Mutations in a minibinder against an Inhella chalcone isomerase domain-containing protein

The target is a chalcone isomerase domain-containing protein from Inhella.

Target sequence: MSCKSPWSRREALGAVLLAALSPAVRSQPALEPLPEWPLRAQARFRVFGLHVYDARLYAPQALDAQRWPEQPFALELEYARDLKGERIADRSLEEMQRQGELPAAQAQAWLAAMRATFPDVRAGDRLRGVHEPERGARFWFNGKPRGEPLAADFSRRFFGIWLHPATSASDLRRRLLGL

Starting binder sequence: DDDDDDDSFDEDDELKLLAAIAGMDDEERREFIEEMQRFLKLFEDDPDDEDIKLLMKLVRMLAKAFQ

Here is the predicted structure of the unmutated complex.
């Protein structure tokens, strides 16, 4: 029985440092800044005992299990292992298909978009996806914009990987939604 | 270190997988093994991870045993 190290605690948002201390983080041509929403949930994702990533959910309000598609949030994955972006995209499509029928042409288009967007990752890399209900999905890799914005219908289906009741990761879903 | 993450795949993880499978019927078990195989495809391009190798070995044995 081991105690987890509390090194990544978000115990007090009031202790969030002033924006003045991050000029280097702001690369000059930021088209749209990362949302700065409070941390709402975090969970370690394991599959068959294997640690794959840590998930962190940021949102202006706690997500509702049924209304989350209409709520803004960011989900950031900090990977614990190396993965090829192509494999991440392929698996993401499989998980999106668990949510219900997906026409083949749409599946192909979304797979191509994900393959163009998702990088190869190494342990410690962070991929943040931002869901904005009417604007769709945008991605940042290690704090830098990655890929093109993707449509709202893609975004609802994509984040359903973690948040839809049909997810293959029901424990992770419960932790992210506070259930 | 007492506060280290339990990231490595070890005998306890193996035993937990075996215990889960023992509680399944034939259909559940087949699907579970197939899910493990699909999960492991994520890592087939980069096979140097010792935890992945151990899990792949376990899944191969399970797939053979429960064909």
């Amino acid at each position: 029985m081991s105690c987890k190290s509390p090194w990544s605690r978000r115990e007090a948002l009031g202790a969030v440092l002033l924006a003045a201390l991050s000029p280097a983080v702001r690369s000059q041509p930021a088209l749209e800044p990362l949302p700065e929403w409070p941390l709402r949930a975090q969970a370690r994702f394991r599959v068959f005992g294997l640690h794959v990533y840590d998930a962190r959910l940021y949102a202006p309000q706690a997500l509702d299990a049924q209304r989350w598609p209409e709520q803004p949030f960011a989900l950031e994955l900090e990977y614990a292992r190396d993965l090829k972006g192509e494999r991440i995209a392929d698996r993401s499509l499989e998980e999106m298909q668990r949510q219900g029928e997906l026409p083949a042409a749409q599946a192909q288009a979304w797979l191509a978009a994900m393959r163009a967007t998702f990088p190869d990752v190494r342990a410690g890399d962070r991929l943040r996806g931002v869901h904005e209900p009417e604007r769709g999905a945008r991605f940042w890799f290690n704090g830098k914009p990655r890929g093109e914005p993707l449509a709202a219908d893609f975004s609802r289906r994509f984040f359903g990987i973690w948040l839809h009741p049909a997810t293959s990761a029901s424990d992770l879903r419960r932790r992210l939604l506070g259930l | 270190d007492d506060d280290d993450d339990d990231d490595s795949f070890d005998e306890d993880d193996e035993l937990k997988l075996l215990a889960a499978i023992a509680g399944m019927d034939d259909e559940e078990r087949r699907e579970f093994i197939e899910e493990m195989q699909r999960f492991l495809k994520l890592f087939e391009d980069d096979p140097d991870d010792e935890d992945i190798k151990l899990l792949m070995k376990l899944v191969r044995m399970l797939a053979k045993a429960f064909q």

All structures and binding outcomes here are computed predictions, so experiments could tell a different story.

The first candidate carries F43R, and its predicted effect on binding is severely detrimental. Phe43, in the binder's second helix, rests against Arg81 and Leu83 in a target loop. With arginine there, no reliable complex emerges, plausibly because a positive charge suits neither neighbor. The starting design remains the template, the best design so far and the one each candidate is built on.

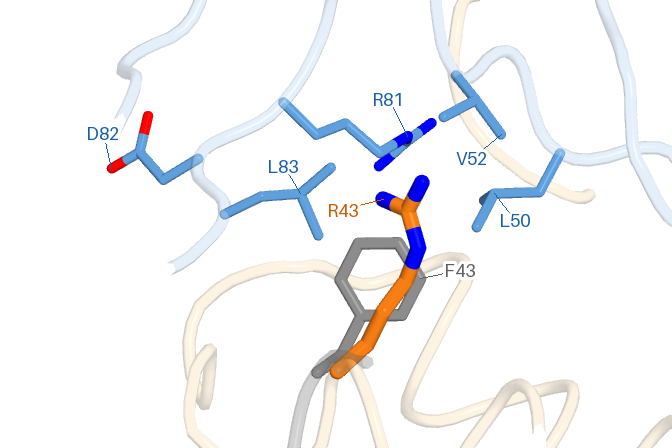
F43R laid onto the earlier pose, with the old side chain gray, the new one orange, and target Leu50, Val52, Arg81, Asp82 and Leu83 blue. These views use one predicted model apiece and draw its polar contacts as dashes; the text goes by what most predictions agree on, which may be fewer bonds.

F43Q, at the same position, is predicted to strongly disfavor binding. Glutamine is uncharged, yet the binder again finds no convincing placement. I infer that charge is only part of the trouble, and that target Arg81 and Leu83 need the broad, nonpolar face of a ring.

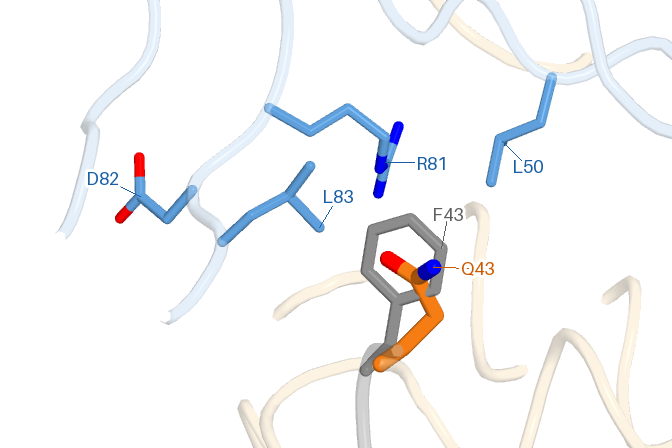
F43Q beside target Leu50, Arg81, Asp82 and Leu83.

When introduced into this binder, L42F has essentially no effect on predicted binding. Leu42, also in the second helix, lies against Arg87 and Arg91 on a helical part of the target. Phenylalanine keeps both contacts and reaches target Leu83 as the pose shifts. The extra bulk seems tolerated without paying off, and the template keeps leucine.

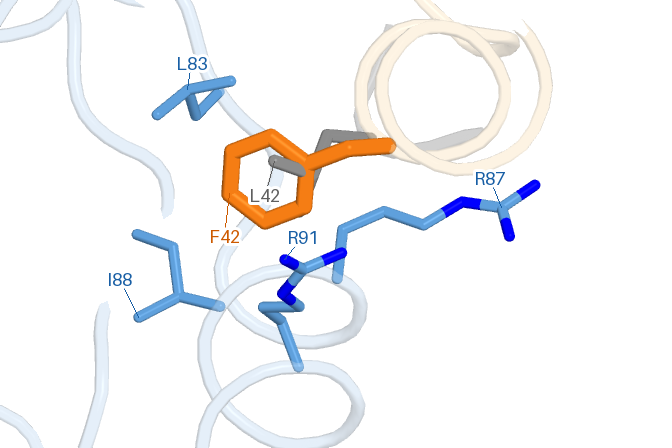
L42F with target Leu83, Arg87, Ile88 and Arg91.

For D7E, the call is that predicted binding is flat. Asp7, in the binder's acidic N-terminal loop, forms a salt bridge with target Arg44 and hydrogen bonds to target His51. Glutamate, in a shifted pose, retains only a backbone hydrogen bond to target Arg81. The contacts do not explain why this costs so little, though keeping the negative charge may help. Asp7 stays.

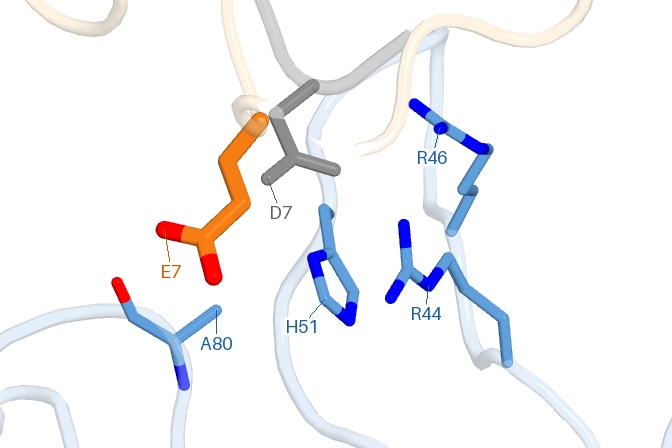
D7E with target Arg44, Arg46, His51 and Ala80.

The way I see it, D7Q+M36Y+F39D is a large loss for predicted binding, and it leaves no trustworthy pose. In the template's second helix, Met36 touches target Phe48, while Phe39 covers target Val47, Phe48, Leu50 and Val52. A carboxylate on that hydrophobic patch is my main suspect, since it would shed water with no partner to compensate. The other two mutations could contribute, however.

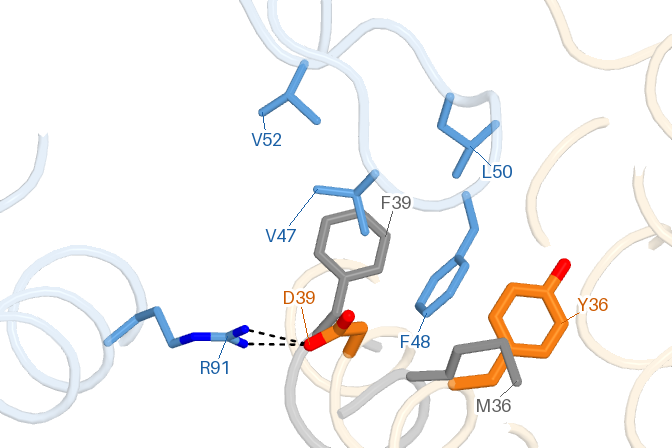
F39D and M36Y with target Val47, Phe48, Leu50, Val52 and Arg91.

When D3F+F9T+F39M is introduced into the template, modelled binding is greatly weakened. Binder Asp3 only grazes target Trp7, but Phe9, further along the loop, sits on target Gly49 and Leu50, adjoining the patch under binder Phe39. Removing both rings probably strips away too much packing, though without a dependable structure or separate mutations I cannot divide the blame.

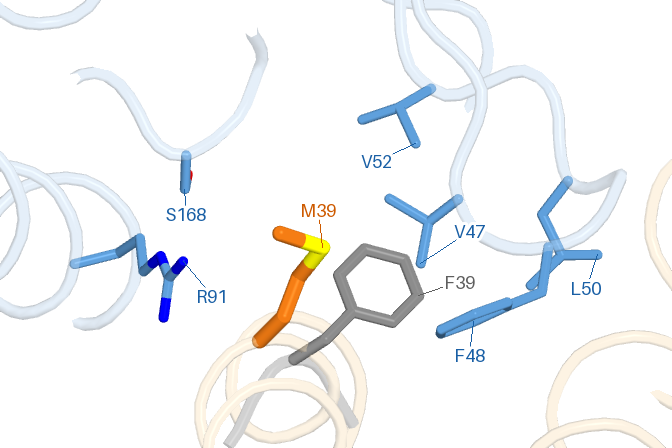
F39M among target Val47, Phe48, Leu50, Val52, Arg91 and Ser168.

The predicted effect of F43Y on binding is favorable. The pose shifts, and the binder's new tyrosine stays against target Leu83 while giving up the contact with target Arg81. Set beside arginine and glutamine, this suggests that the position needs an aromatic ring. No hydrogen bond appears for the hydroxyl, so the contacts leave the advantage over phenylalanine unexplained. This candidate becomes the template.

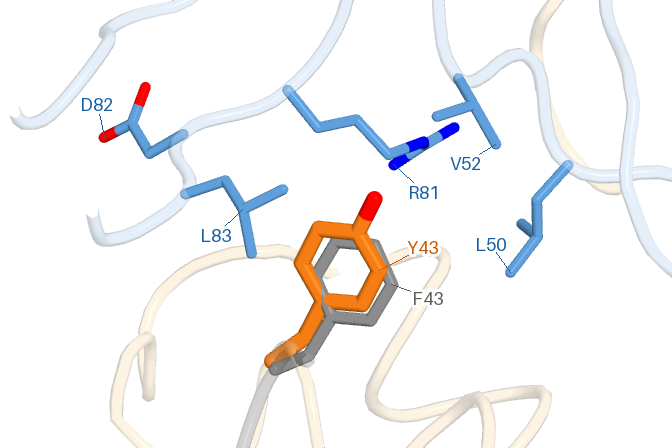
F43Y with target Leu50, Val52, Arg81, Asp82 and Leu83.

L17T, in the binder's first helix, is predicted to strongly disfavor binding. Leu17 leans on target Phe48, whereas the shorter, more polar threonine makes no lasting contact. Elsewhere, binder Asp7 loses the template's salt bridges to target Arg44 and Arg46, and binder Phe39 leaves target Leu50. New contacts from binder Leu42 to target Leu83 and binder Leu55 to target Phe48 apparently do not compensate. Leu17 may help seat the whole interface, and it stays.

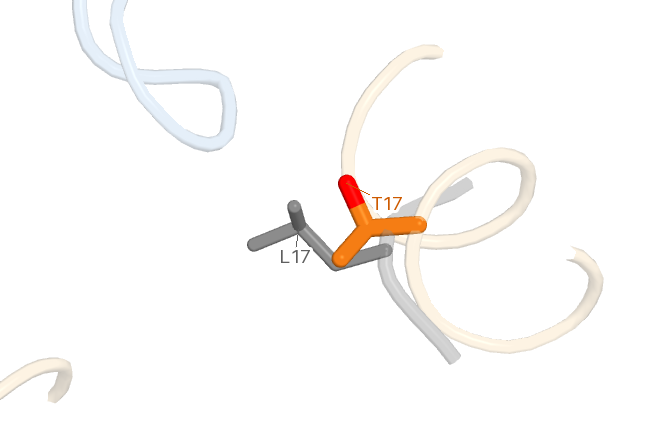
L17T, with the old binder laid onto the new pose.

When introduced into this binder, D46E greatly improves predicted binding. Asp46, in the loop between the binder's second and third helices, sits near the like charge of target Asp82. Glutamate is still close to that residue and now packs against it, but it also forms a salt bridge with target Lys84. The extra methylene probably supplies the reach. Binder Tyr43 picks up target Arg81 too, while binder Asp51 stops packing against that arginine and binder Asp7 loses its bridge to target Arg46. The template now carries F43Y+D46E.

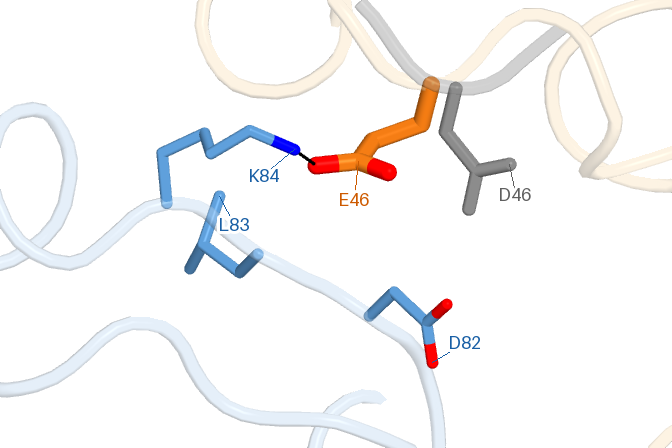
D46E beside target Asp82, Leu83 and Lys84.

The call for F32I+M36K+I52E is that predicted binding is sharply down, with no credible complex. Binder Phe32 and Met36 both press on target Phe48 from the second helix, and Ile52, in the third, just brushes target Leu50 and Arg81. A smaller side chain and a new charge could spoil the greasy surroundings of Phe48, but the three effects cannot be separated.

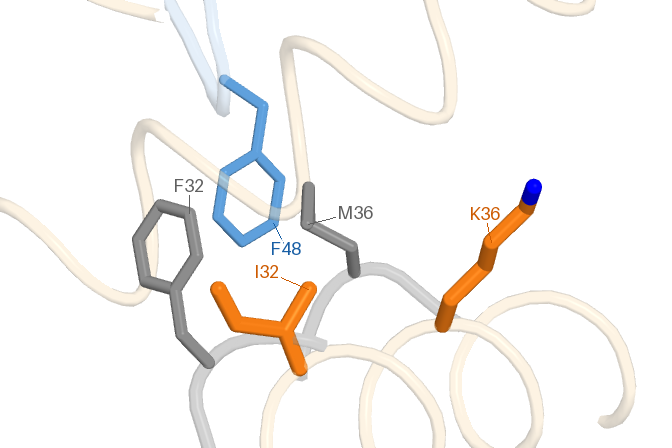
F32I and M36K laid onto the earlier pose, with target Phe48.

When E44R is introduced into the template, computed binding is much weaker. Glu44, just past the binder's second helix, lies along target Arg87 and forms a salt bridge with it. Arginine still touches that residue, but now puts positive beside positive. Exchanging attraction for repulsion is the likely cause, and the template keeps glutamate.

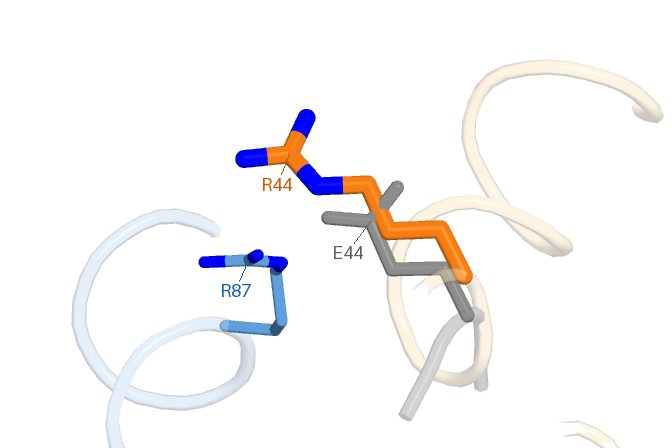
E44R and target Arg87, with the old binder laid onto the new pose.

The predicted effect of D6Q+F32M+D49E is heavily detrimental. In the template, Asp6 scarcely reaches target Arg46, Phe32 meets target Phe48, and the loop residue Asp49 pairs with target Arg81. The candidate cannot be placed reliably. Losing the ring or lengthening the bridging acid might be responsible, but nothing here isolates either.

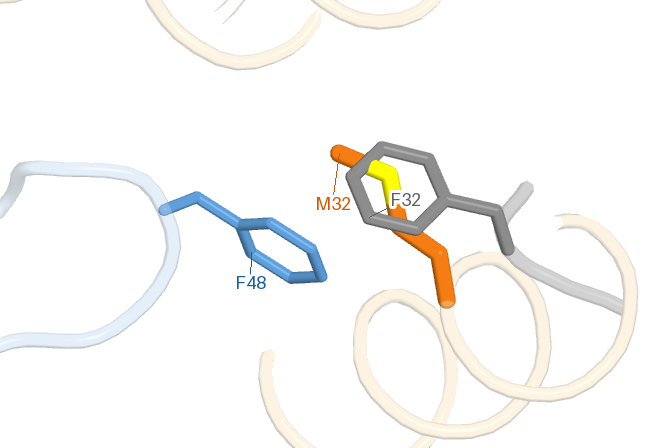
F32M beside target Phe48.

D7N+E46Q+L55M, spread across the binding region, is predicted to disfavor binding. Binder Asn7 still hydrogen bonds to target His51 and adds a bond to the backbone of target Ala80, while binder Gln46 still touches target Asp82. Being neutral, though, the two amides forfeit the salt bridges to target Arg44 and Lys84. Met55, in the binder's third helix, adds target Phe48 to leucine's contact with target Leu50. I suspect the lost charge pairs outweigh these additions.

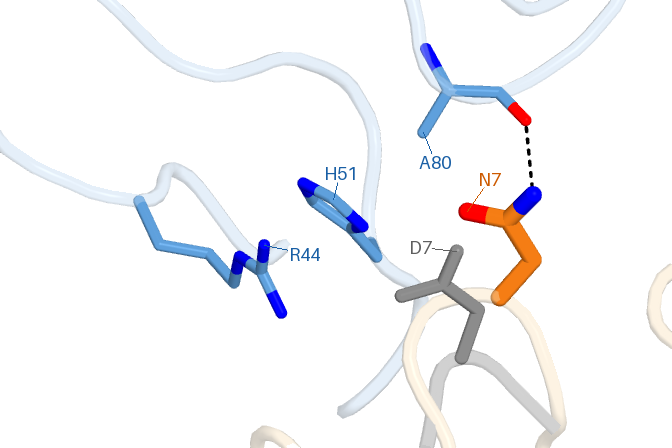
D7N with target Arg44, His51 and Ala80.

Introduced into this binder, D2S has no appreciable effect on modelled binding. Neither aspartate nor serine holds a persistent target contact so near the N-terminus, so this particular charge looks dispensable. The mutation is not carried forward.

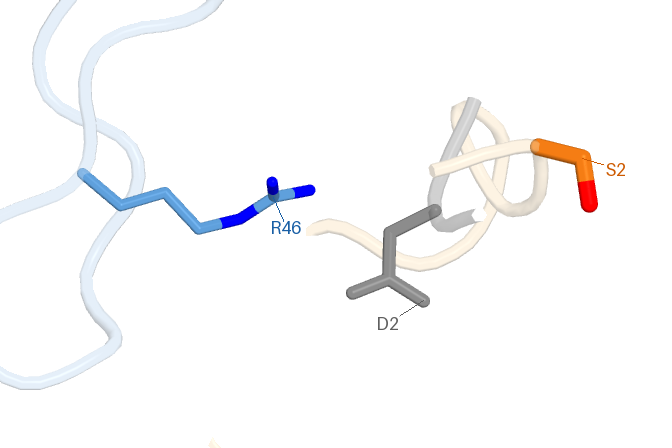
D2S with target Arg46.

For D7Y, the prediction is that binding is down. Tyrosine rests against target His51, but loses both the hydrogen bond to it and the salt bridge to target Arg44. Glutamate lost those too, at no evident cost in the earlier template, so negative charge near the target's arginines may matter more than any one bond. The template keeps Asp7.

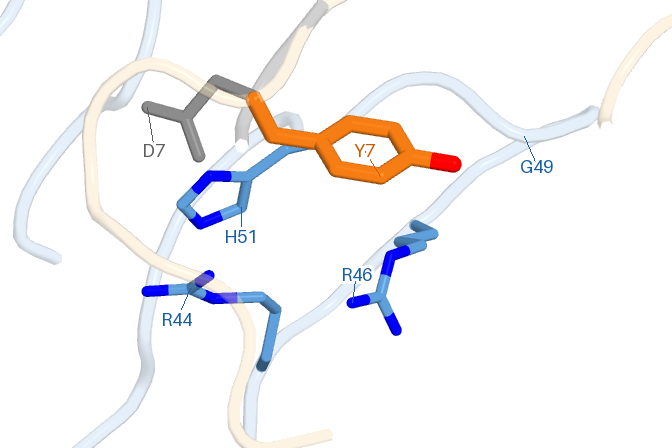
D7Y with target Arg44, Arg46, Gly49 and His51.

As I read it, F9E is a loss for predicted binding. The binder's ring covers target Gly49 and Leu50, a surface with little to offer a carboxylate, and glutamate finds no stable partner. The pose moves: binder Asp7 loses its bonds to target Arg44 and His51, and binder Leu17 leaves target Phe48. Binder Leu17 and Phe32 now meet target Trp7, and binder Ile52 meets target Leu50. Phe9 seems to help hold the binder in register, and it is retained.

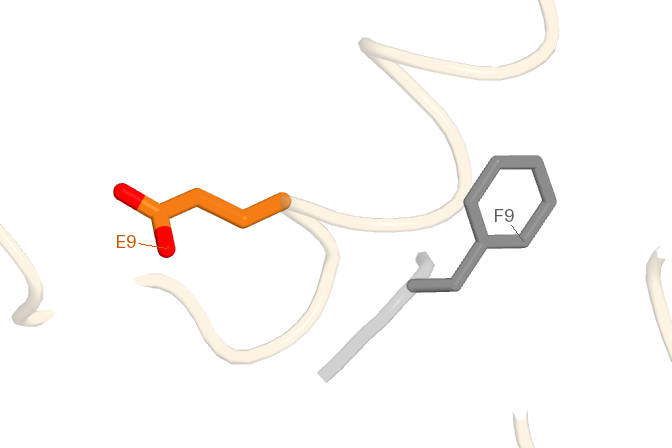
F9E, with the old binder laid onto the new pose.

When L15R+F32Y+L55F is introduced into the template, predicted binding is improved. Position 15, in the binder's first helix, has no consistent target contact before or after, and Tyr32 keeps a ring against target Phe48. Binder Phe55 spans target Phe48 and Leu50, where leucine reached only Leu50, although binder Asp51 slips off Leu50. Fuller aromatic packing around Phe48 is an attractive explanation, but Met55 reached the same residues in a weaker candidate, and no mutation here is tested alone. All three enter the template.

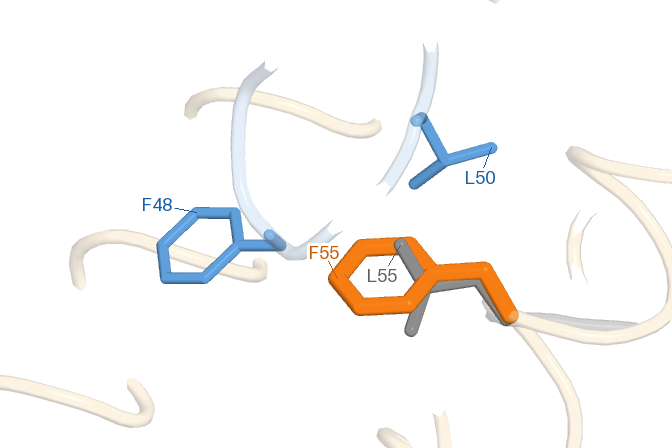
L55F with target Phe48 and Leu50.

The predicted effect of D10S+D13N+E44R on binding is strongly detrimental. Binder position 10 holds no steady contact either way, and Asn13 merely skims target Trp7 and Gly49. In a shifted pose, binder Arg44 has lost glutamate's bridge to target Arg87 and lies against another positive residue, target Lys84. Binder Asp45 no longer packs against that lysine, and binder Glu46 moves away from target Asp82. Since E44R was very costly alone, it could well account for this result. The template is unchanged.

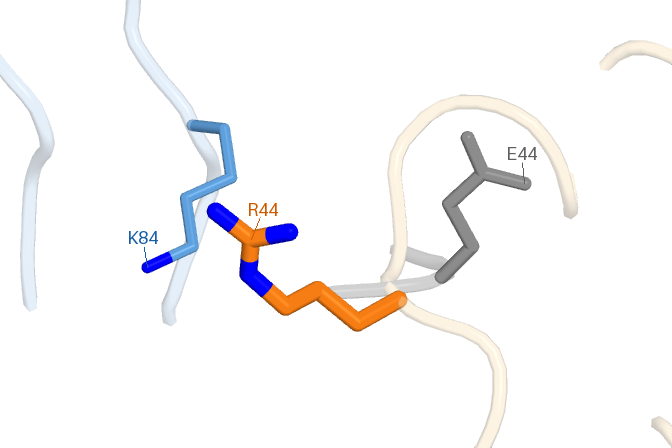
E44R and target Lys84, with the old binder laid onto the new pose.

The best design overall carries L15R+F32Y+F43Y+D46E+L55F. It is predicted to bind far better than the starting design, and its interface is modelled with confidence.

Final binder sequence: DDDDDDDSFDEDDERKLLAAIAGMDDEERREYIEEMQRFLKLYEDEPDDEDIKLFMKLVRMLAKAFQ

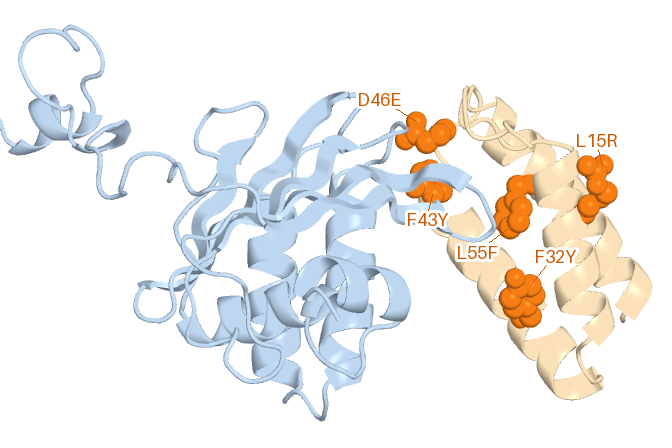
The whole final complex, with the target pale blue, the binder pale orange, and side chains that differ from the start as orange spheres.

The predictions favor a binder that surrounds the target's Phe48 and the neighboring strand residues Val47, Leu50 and Val52 with large hydrophobic side chains. On the binder, Phe39 touches all four, while Leu17, Tyr32, Met36 and Phe55 gather around target Phe48, and Phe9 and Phe55 cover target Leu50. Single mutations support the importance of Leu17 and Phe9, whereas the evidence for the others comes from combinations. Binder position 43 does best with an aromatic ring against target Arg81 and Leu83, with tyrosine ahead of phenylalanine, and position 42 accepts leucine or phenylalanine.

Around that core, the predictions favor acids facing the target's basic residues. Binder Asp7 pairs with target Arg44 and Arg46, binder Glu44 and Asp45 with target Arg87, and binder Asp49 and Asp51 with target Arg81. Length appears to matter at binder position 46, where glutamate bridges to target Lys84 and aspartate does not. The changes to avoid, on these predictions, are polar or charged replacements for the binder's hydrophobic anchors, loss of the negative charge at position 7, and a positive charge at position 44.